A minibinder against prefoldin subunit 5

An arginine on a strand of the target, prefoldin subunit 5 from Oligohymenophorea, offered a binder both a backbone to pair with and a charge to complement. Around it lay largely hydrophobic strands and a helical face.

Target sequence: MSQQQEEQKAIPLDKLTPQQLLQIKKQIEEEVQQLTQSLSQFRIANSKYEESKIILKKLDQTPKDNDLLVPITASLYVPGRLINPQSVMIDYGTGYFVERNTEQGSQFCDRKLQLLKESQDKLTNIINQKKQFMDKLNIELQKRVMQVQQIQQQMQQQKK

Starting binder, 65 residues: SPSSRPNYKRKAYILVGPGLVAEIEVTDRGARLILAVVRARARRPSPERPAYRRYLRLLRAALAQ

Co-folded model of the target and the binder:
Amino acid sequence: MSQQQEEQKAIPLDKLTPQQLLQIKKQIEEEVQQLTQSLSQFRIANSKYEESKIILKKLDQTPKDNDLLVPITASLYVPGRLINPQSVMIDYGTGYFVERNTEQGSQFCDRKLQLLKESQDKLTNIINQKKQFMDKLNIELQKRVMQVQQIQQQMQQQKK
Amino acid sequence: SPSSRPNYKRKAYILVGPGLVAEIEVTDRGARLILAVVRARARRPSPERPAYRRYLRLLRAALAQ
Repeated sequence: MSQQQEEQKAIPLDKLTPQQLLQIKKQIEEEVQQLTQSLSQFRIANSKYEESKIILKKLDQTPKDNDLLVPITASLYVPGRLINPQSVMIDYGTGYFVERNTEQGSQFCDRKLQLLKESQDKLTNIINQKKQFMDKLNIELQKRVMQVQQIQQQMQQQKK
Repeated sequence: SPSSRPNYKRKAYILVGPGLVAEIEVTDRGARLILAVVRARARRPSPERPAYRRYLRLLRAALAQ
């Protein structure tokens, strides 16, 4: 089922050609870029849940039957009435909405923020591991360039 | 004015966060406007677009009044 050799990093870098090293480096750079973009999306999601917690705190302080102008777009507001601002409906991921209070809504946001933090931490660790491997690739590439330069220098000195 | 009070007879739901909605009462006209916006947004991907974050900030400001 699982190929045990796919997860092993066992290729000695000193046995690869410079072309192979450059190709692996390019692949790792592209992977890091994609993972960094994903990390940015998690940060956007964090900001949405943080804003929702602020809204829930304000709903908790809002009296019943409170009239307000509700924004539905940046420039379009409708008059409305919050019958019971301390009651919200939550979709826990099932597609069914469940009636809860504002504290339970805030706890829901906190659970989502915690899951996002765990995902961000895992992704950051993967990015750091790939950057460390890329550092090893760069060191080997520099070593190869120095070796070629030494040989060329010796050959030029022997020509006189 | 004989019609200065809004006739809040229609139920609607507004987003207060991802997977979170609150119930409001609106007028018939308000409900039609909300539905028109929902239909326009349904022709585009996901309500989690960047405009969604701006909407939450506007809602926060409206509640501070």

All structures and effects on binding were computed, and none was measured.

The binder's second strand made backbone hydrogen bonds to that arginine, Arg81, and to target Met89. Its first helix covered target Ile72 and Val78, while its second lay against Ile55 and Pro71. Each design introduced substitutions into the best binder so far, called the working design.

1. Ala62→Trp lowered predicted affinity and was dropped. The alanine, in the second helix, had grazed target Leu68, Leu69 and Pro71, whereas tryptophan found no stable partner. Binder Tyr52, Tyr55 and Leu56 also lost contacts, suggesting that the bulky indole disturbed the seating of the helix.

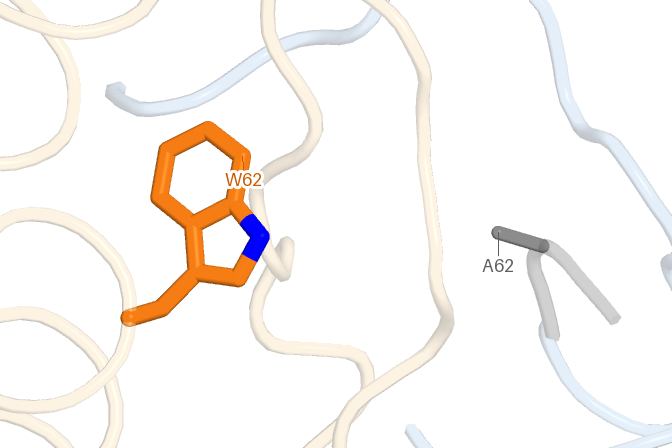
Ala62→Trp, with the old binder laid onto the new pose, the old side chain gray and the new orange; target residues, blue in close-ups, are too distant to appear here. In every panel, a dashed line is a polar contact in that particular model; the text follows the consensus of the predictions, so the two can differ.

2. With Leu59→Lys, computed binding went down sharply. This second-helix leucine had rested on target Ile55 and Pro71. Lysine held neither and the binder shifted, probably because a charged amine was poorly suited to that nonpolar patch.

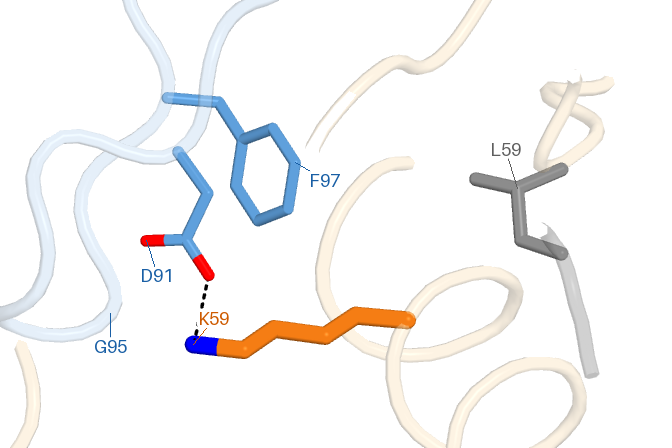
Leu59→Lys, with the old binder laid onto the new pose, near target Asp91, Gly95 and Phe97.

3. Gly17→Ala/Leu56→Phe gave a poorer predicted binder. The added methyl on the first strand reached target Ser52 and Ile55, but neighbouring binder Val16 lost its backbone hydrogen bond to Ser52. In the second helix, phenylalanine gave up the leucine's packing against target Glu51 and Ile55. Either substitution could have been responsible.

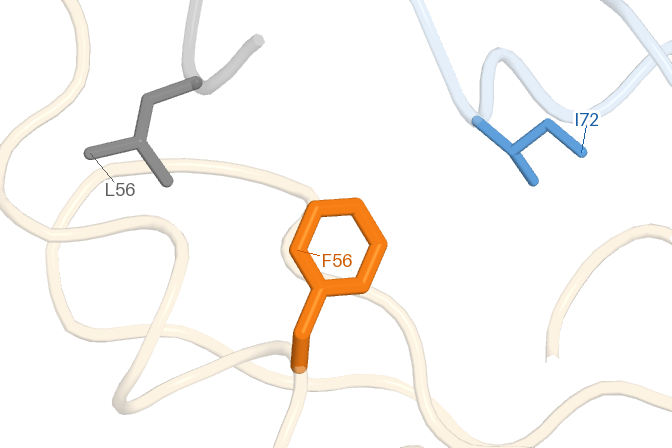
Leu56→Phe, with the old binder laid onto the new pose, near target Ile72.

4. Ile24→Met/Tyr55→Arg left predicted affinity about the same. On the second strand, methionine kept the contacts with target Val70, Arg81 and Leu82 and added Gly80. The arginine only brushed target Pro71, where tyrosine had packed, and Ile72. A small gain may have offset a small loss, and the starting sequence remained the working design.

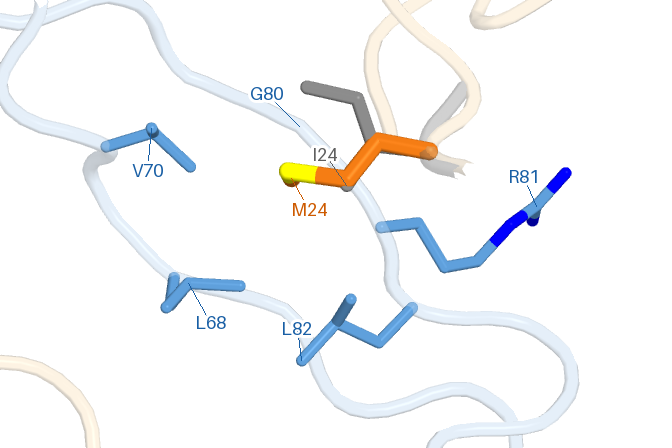
Ile24→Met among target Leu68, Val70, Gly80, Arg81 and Leu82.

5. Gly17→Leu/Leu63→Ser was far inferior by the score, and the binder could not be placed reliably. Leucine may have been too large where glycine had approached target Ser52, while serine removed the hydrophobic bulk that had covered target Lys58 and Leu59. The two effects could not be separated.

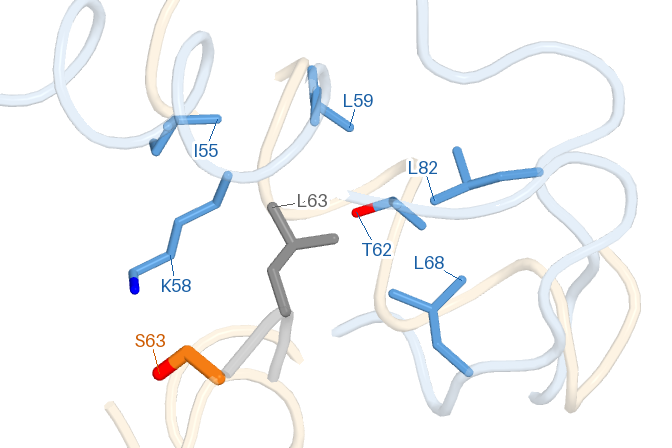
Leu63→Ser, laid onto the earlier pose, with target Ile55, Lys58, Leu59, Thr62, Leu68 and Leu82.

6. With Tyr8→Phe/Arg44→Ser, predicted affinity rose, and this became the working design. Both positions lay in loops. Phenylalanine sat on target Pro79, Gly80 and Arg81 as tyrosine had, so the hydroxyl appeared dispensable, and position 44 had no lasting contact before or after. Contacts elsewhere were both gained and lost, leaving no clear explanation and no way to credit one substitution.

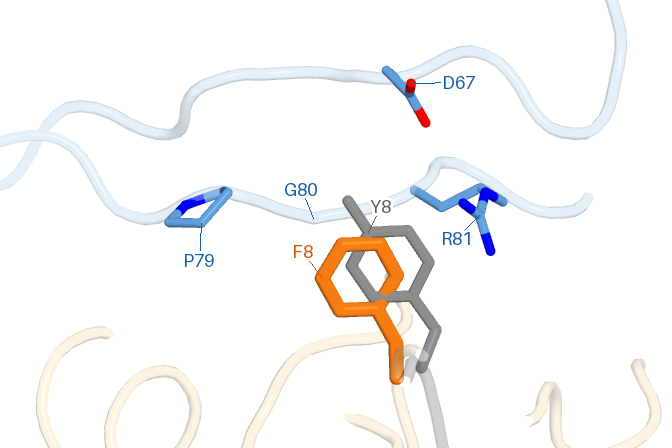
Tyr8→Phe beside target Asp67, Pro79, Gly80 and Arg81.

7. Leu33→Phe/Tyr52→Gln sent computed binding down. In the first helix, phenylalanine still met target Val78. In the second, glutamine kept the packing against target Lys48 and added a hydrogen bond to it. These contacts did not explain the decline, although an exposed hydrogen bond often gains little in competition with water.

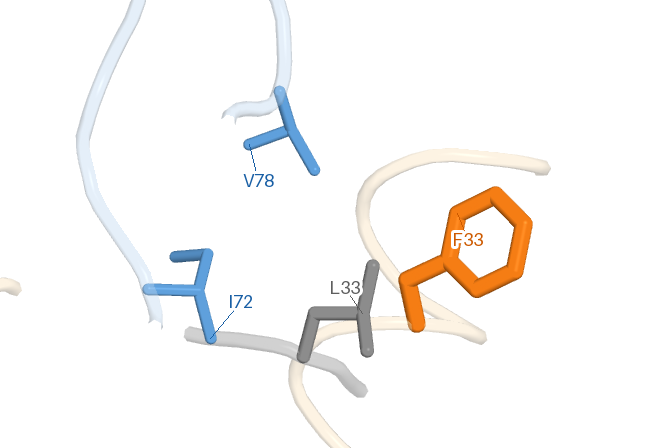
Leu33→Phe beside target Ile72 and Val78.

8. Asn7→Gln/Val26→Met made no real difference to predicted affinity and was not kept. Loop position 7 stayed out of the interface. Methionine, on the second strand, lay against target Val70, Val78 and Gly80, where valine had only skimmed the surface, but the extra packing brought no evident benefit.

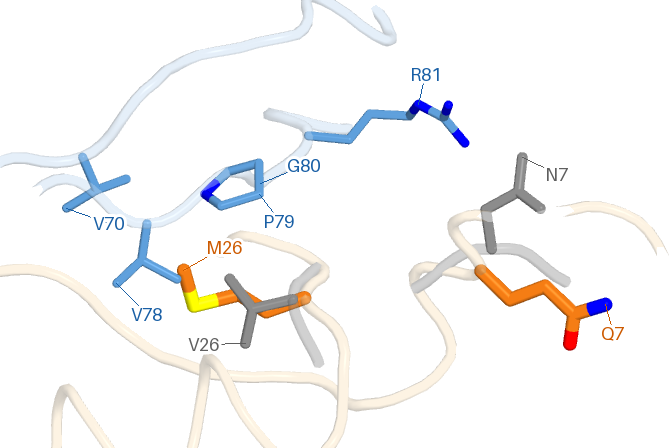
Val26→Met and Asn7→Gln, with target Val70, Val78, Pro79, Gly80 and Arg81.

9. Lys11→Arg produced a poorer predicted binder. The first-strand lysine had no persistent partner, and arginine just reached target Ile83. Binder Ile24 exchanged target Gly80 and Arg81 for Val70, and binder Val16 left target Leu59, so the cost may have been indirect.

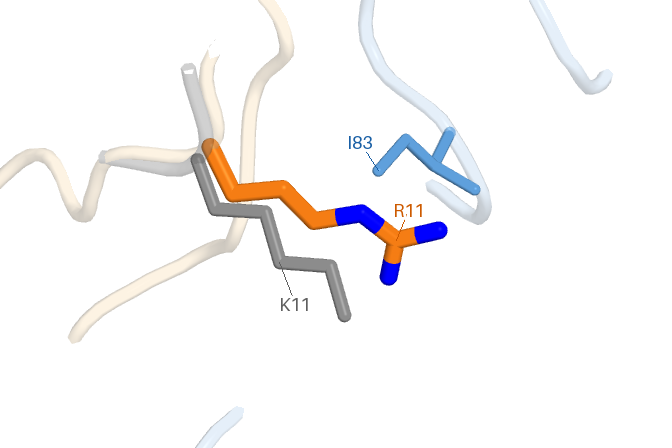
Lys11→Arg near target Ile83.

10. After Leu20→Lys/Leu63→Glu, predicted affinity fell steeply. Leu20, on the second strand, had nestled against target Ile90, Gly105 and Phe108; lysine instead met Leu56, Ile90 and Cys109, putting a charge in nonpolar surroundings. Glutamate lost the hold of Leu63 on target Lys58, Leu59 and Leu68, and the binder moved. Either lost leucine could plausibly have done the damage.

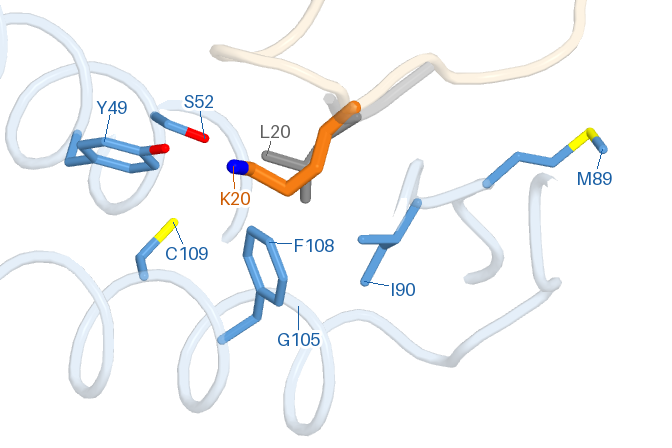
Leu20→Lys among target Tyr49, Ser52, Met89, Ile90, Gly105, Phe108 and Cys109.

11. Val26→Asn/Leu59→Trp was a much poorer predicted binder. Asparagine gained a hydrogen bond to the backbone of target Pro79, but tryptophan lost target Ile55 and Pro71, and the pose changed. Lysine had lost the same contacts, which suggested that position 59 needed both nonpolar character and moderate size, though a cost from the asparagine could not be excluded.

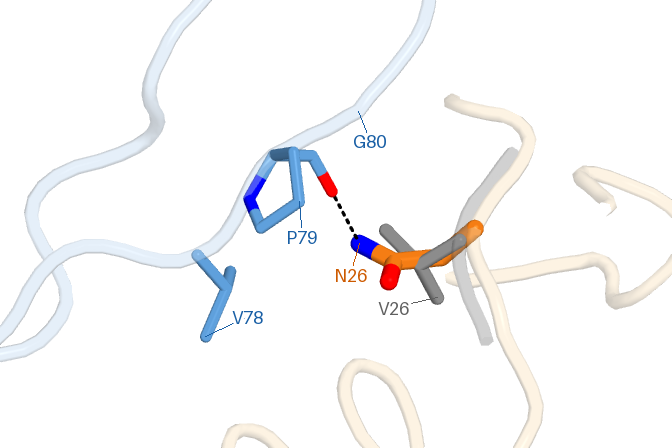
Val26→Asn beside target Val78, Pro79 and Gly80.

12. Leu20→Arg/Glu25→Asp drove computed binding far down, leaving no trustworthy pose. Arginine again brought a charge to the position facing target Ile90 and Phe108. Glu25 had paired with the backbone of target Arg81 and leaned on Ile83, which the shorter aspartate might reach less well. The parallel with design 10 pointed to position 20 without isolating it.

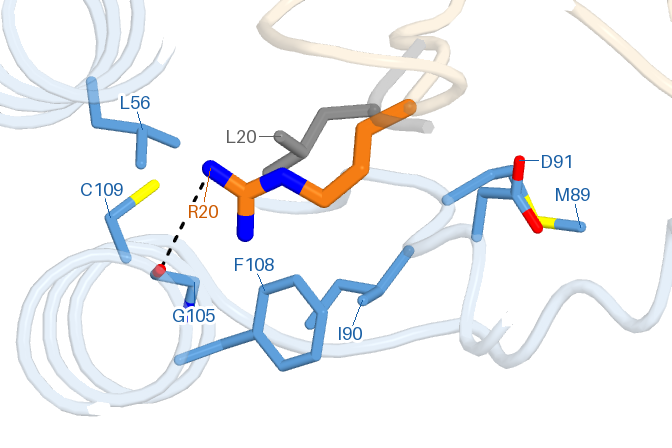
Leu20→Arg with target Leu56, Met89, Ile90, Asp91, Gly105, Phe108 and Cys109.

13. Lys11→Arg/Val37→Glu was superior by the score and became the working design. In the first helix, glutamate reached target Thr73 as well as Ile72, while Arg11 again only grazed target Ile83. The binder repositioned, forming a salt bridge from its Arg54 to target Asp91 and losing the hydrogen bond from its Val16 to target Ser52. Because Lys11→Arg alone had been unfavourable, the gain appeared to depend on Glu37, by itself or together with the arginine.

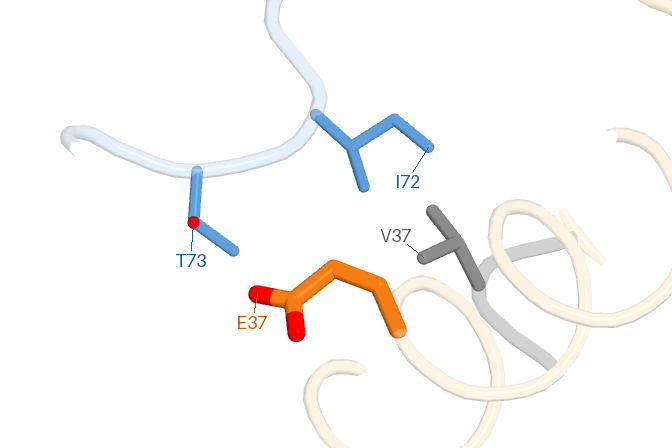
Val37→Glu, with the old binder laid onto the new pose, beside target Ile72 and Thr73.

14. With Glu23→Asp/Glu37→Arg, predicted affinity was far lower, and no dependable complex emerged. Glu23, on the second strand, had lain against target Ile83, and Glu37 against Ile72 and Thr73. Shortening the first or reversing the charge of the second may have undone that arrangement.

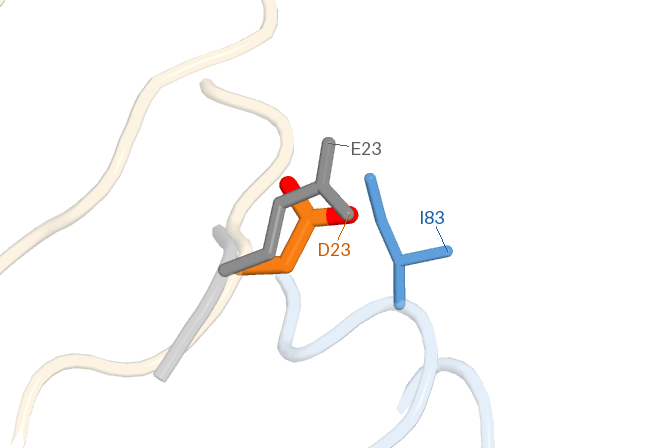
Glu23→Asp near target Ile83.

15. Tyr13→Glu caused a large fall in computed binding, with the binder's placement left uncertain. This first-strand tyrosine had made only glancing contact with target Met89, too little to explain the result. Its ring may have supported the binder's own fold, or a carboxylate may have been unwelcome beside the methionine.

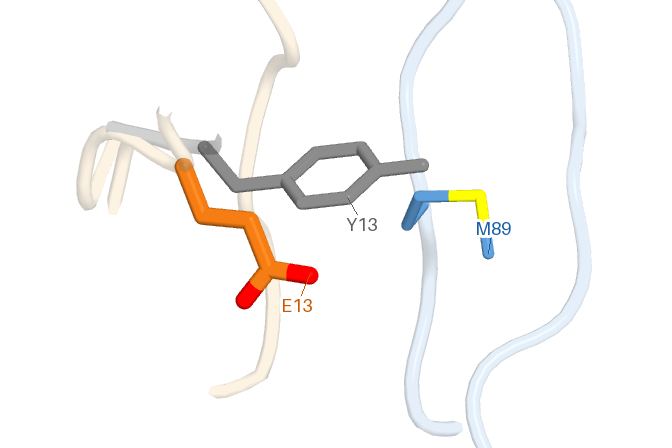
Tyr13→Glu near target Met89.

16. Thr27→Ser was about level by the score and was not carried forward. Neither side chain engaged the target steadily from this loop, so removing a methyl group apparently mattered little.

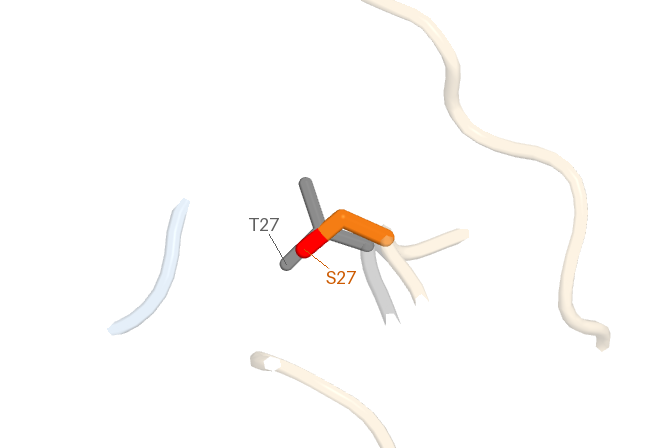
Thr27→Ser, with no target residue near enough to draw.

17. Val21→Phe raised predicted affinity and joined the working design. This second-strand position kept its backbone hydrogen bond to target Met89 and its packing against Met89 and Phe97, partners that an aromatic ring probably covered more fully. Binder Tyr13 now settled on Met89 too, and binder Glu23 gained a backbone hydrogen bond to target Ile83. These gains seemingly outweighed the withdrawal of binder Val16 from target Ile55, Leu56 and Leu59, and the approach of binder Glu25 to the like-charged target Asp65.

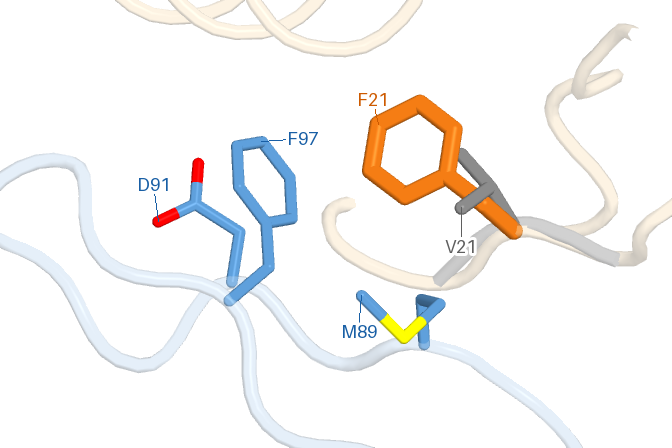
Val21→Phe beside target Met89, Asp91 and Phe97.

18. After Ser4→Ala, computed binding was essentially unchanged, and serine was retained. The position lay in the N-terminal loop, where neither residue made a lasting contact with the target.

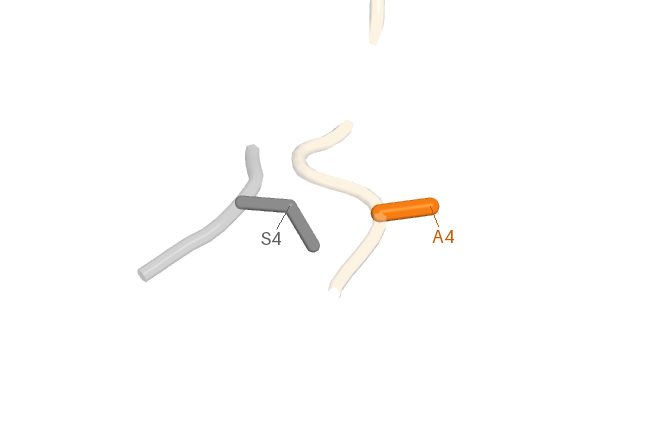
Ser4→Ala, with the old binder laid onto the new pose and no target residue near enough to draw.

19. Arg57→His gave a comparable predicted binder and was not adopted. The second-helix arginine had only brushed target Gly95, and histidine had no regular partner. Binder Ile34 also lost its contact with target Val78, at no apparent cost.

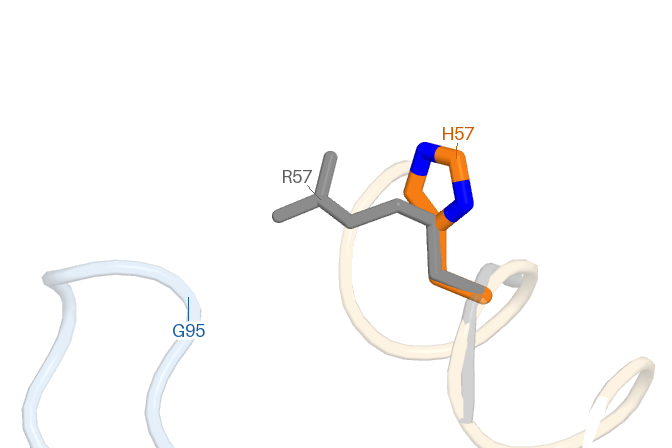
Arg57→His near target Gly95.

The best overall was design 17, carrying Tyr8→Phe/Lys11→Arg/Val21→Phe/Val37→Glu/Arg44→Ser. Its predicted affinity was far higher than that of the start, and its interface was modelled with confidence.

Final sequence: SPSSRPNFKRRAYILVGPGLFAEIEVTDRGARLILAEVRARARSPSPERPAYRRYLRLLRAALAQ

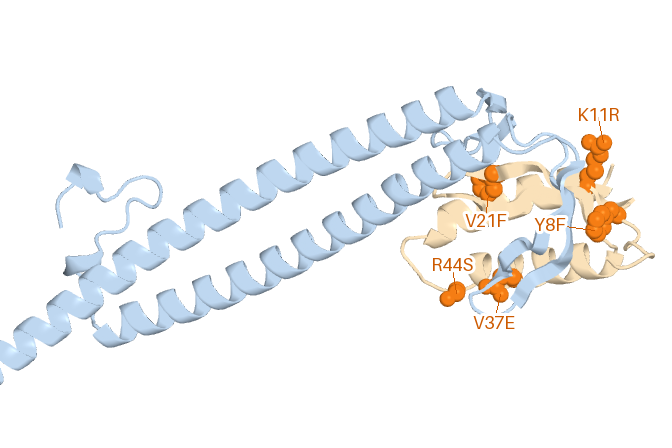
The final complex, with the target pale blue, the binder pale orange and the side chains that differ from the start as orange spheres.

The predictions favoured a binder whose second strand and preceding loop paired with the backbone of target Arg81, Ile83, Met89 and Asp91. On that strand they favoured leucine at position 20, against target Ile90 and Phe108, and an aromatic ring at 21, against Met89 and Phe97, with binder Tyr13 alongside. The best design also placed Phe8 over target Pro79 to Arg81, aliphatic Ile24 against Leu82, and Leu33 and Ile34 against Val78. Glutamate was preferred at 37, beside target Ile72 and Thr73, at least with Arg11 present and in a pose that let binder Arg54 pair with target Asp91.

The predictions disfavoured glutamate at binder position 13, lysine at 59 and tryptophan at 62. They also went against designs with a positive charge at 20 or 37, tryptophan at 59 or a polar residue at 63, although each of those came with a second substitution. Leu59 and Leu63 no longer packed against the target in the final complex, so their lessons applied most directly to the earlier pose. Small changes away from the interface generally did little, and an added contact or hydrogen bond was no guarantee of higher predicted affinity.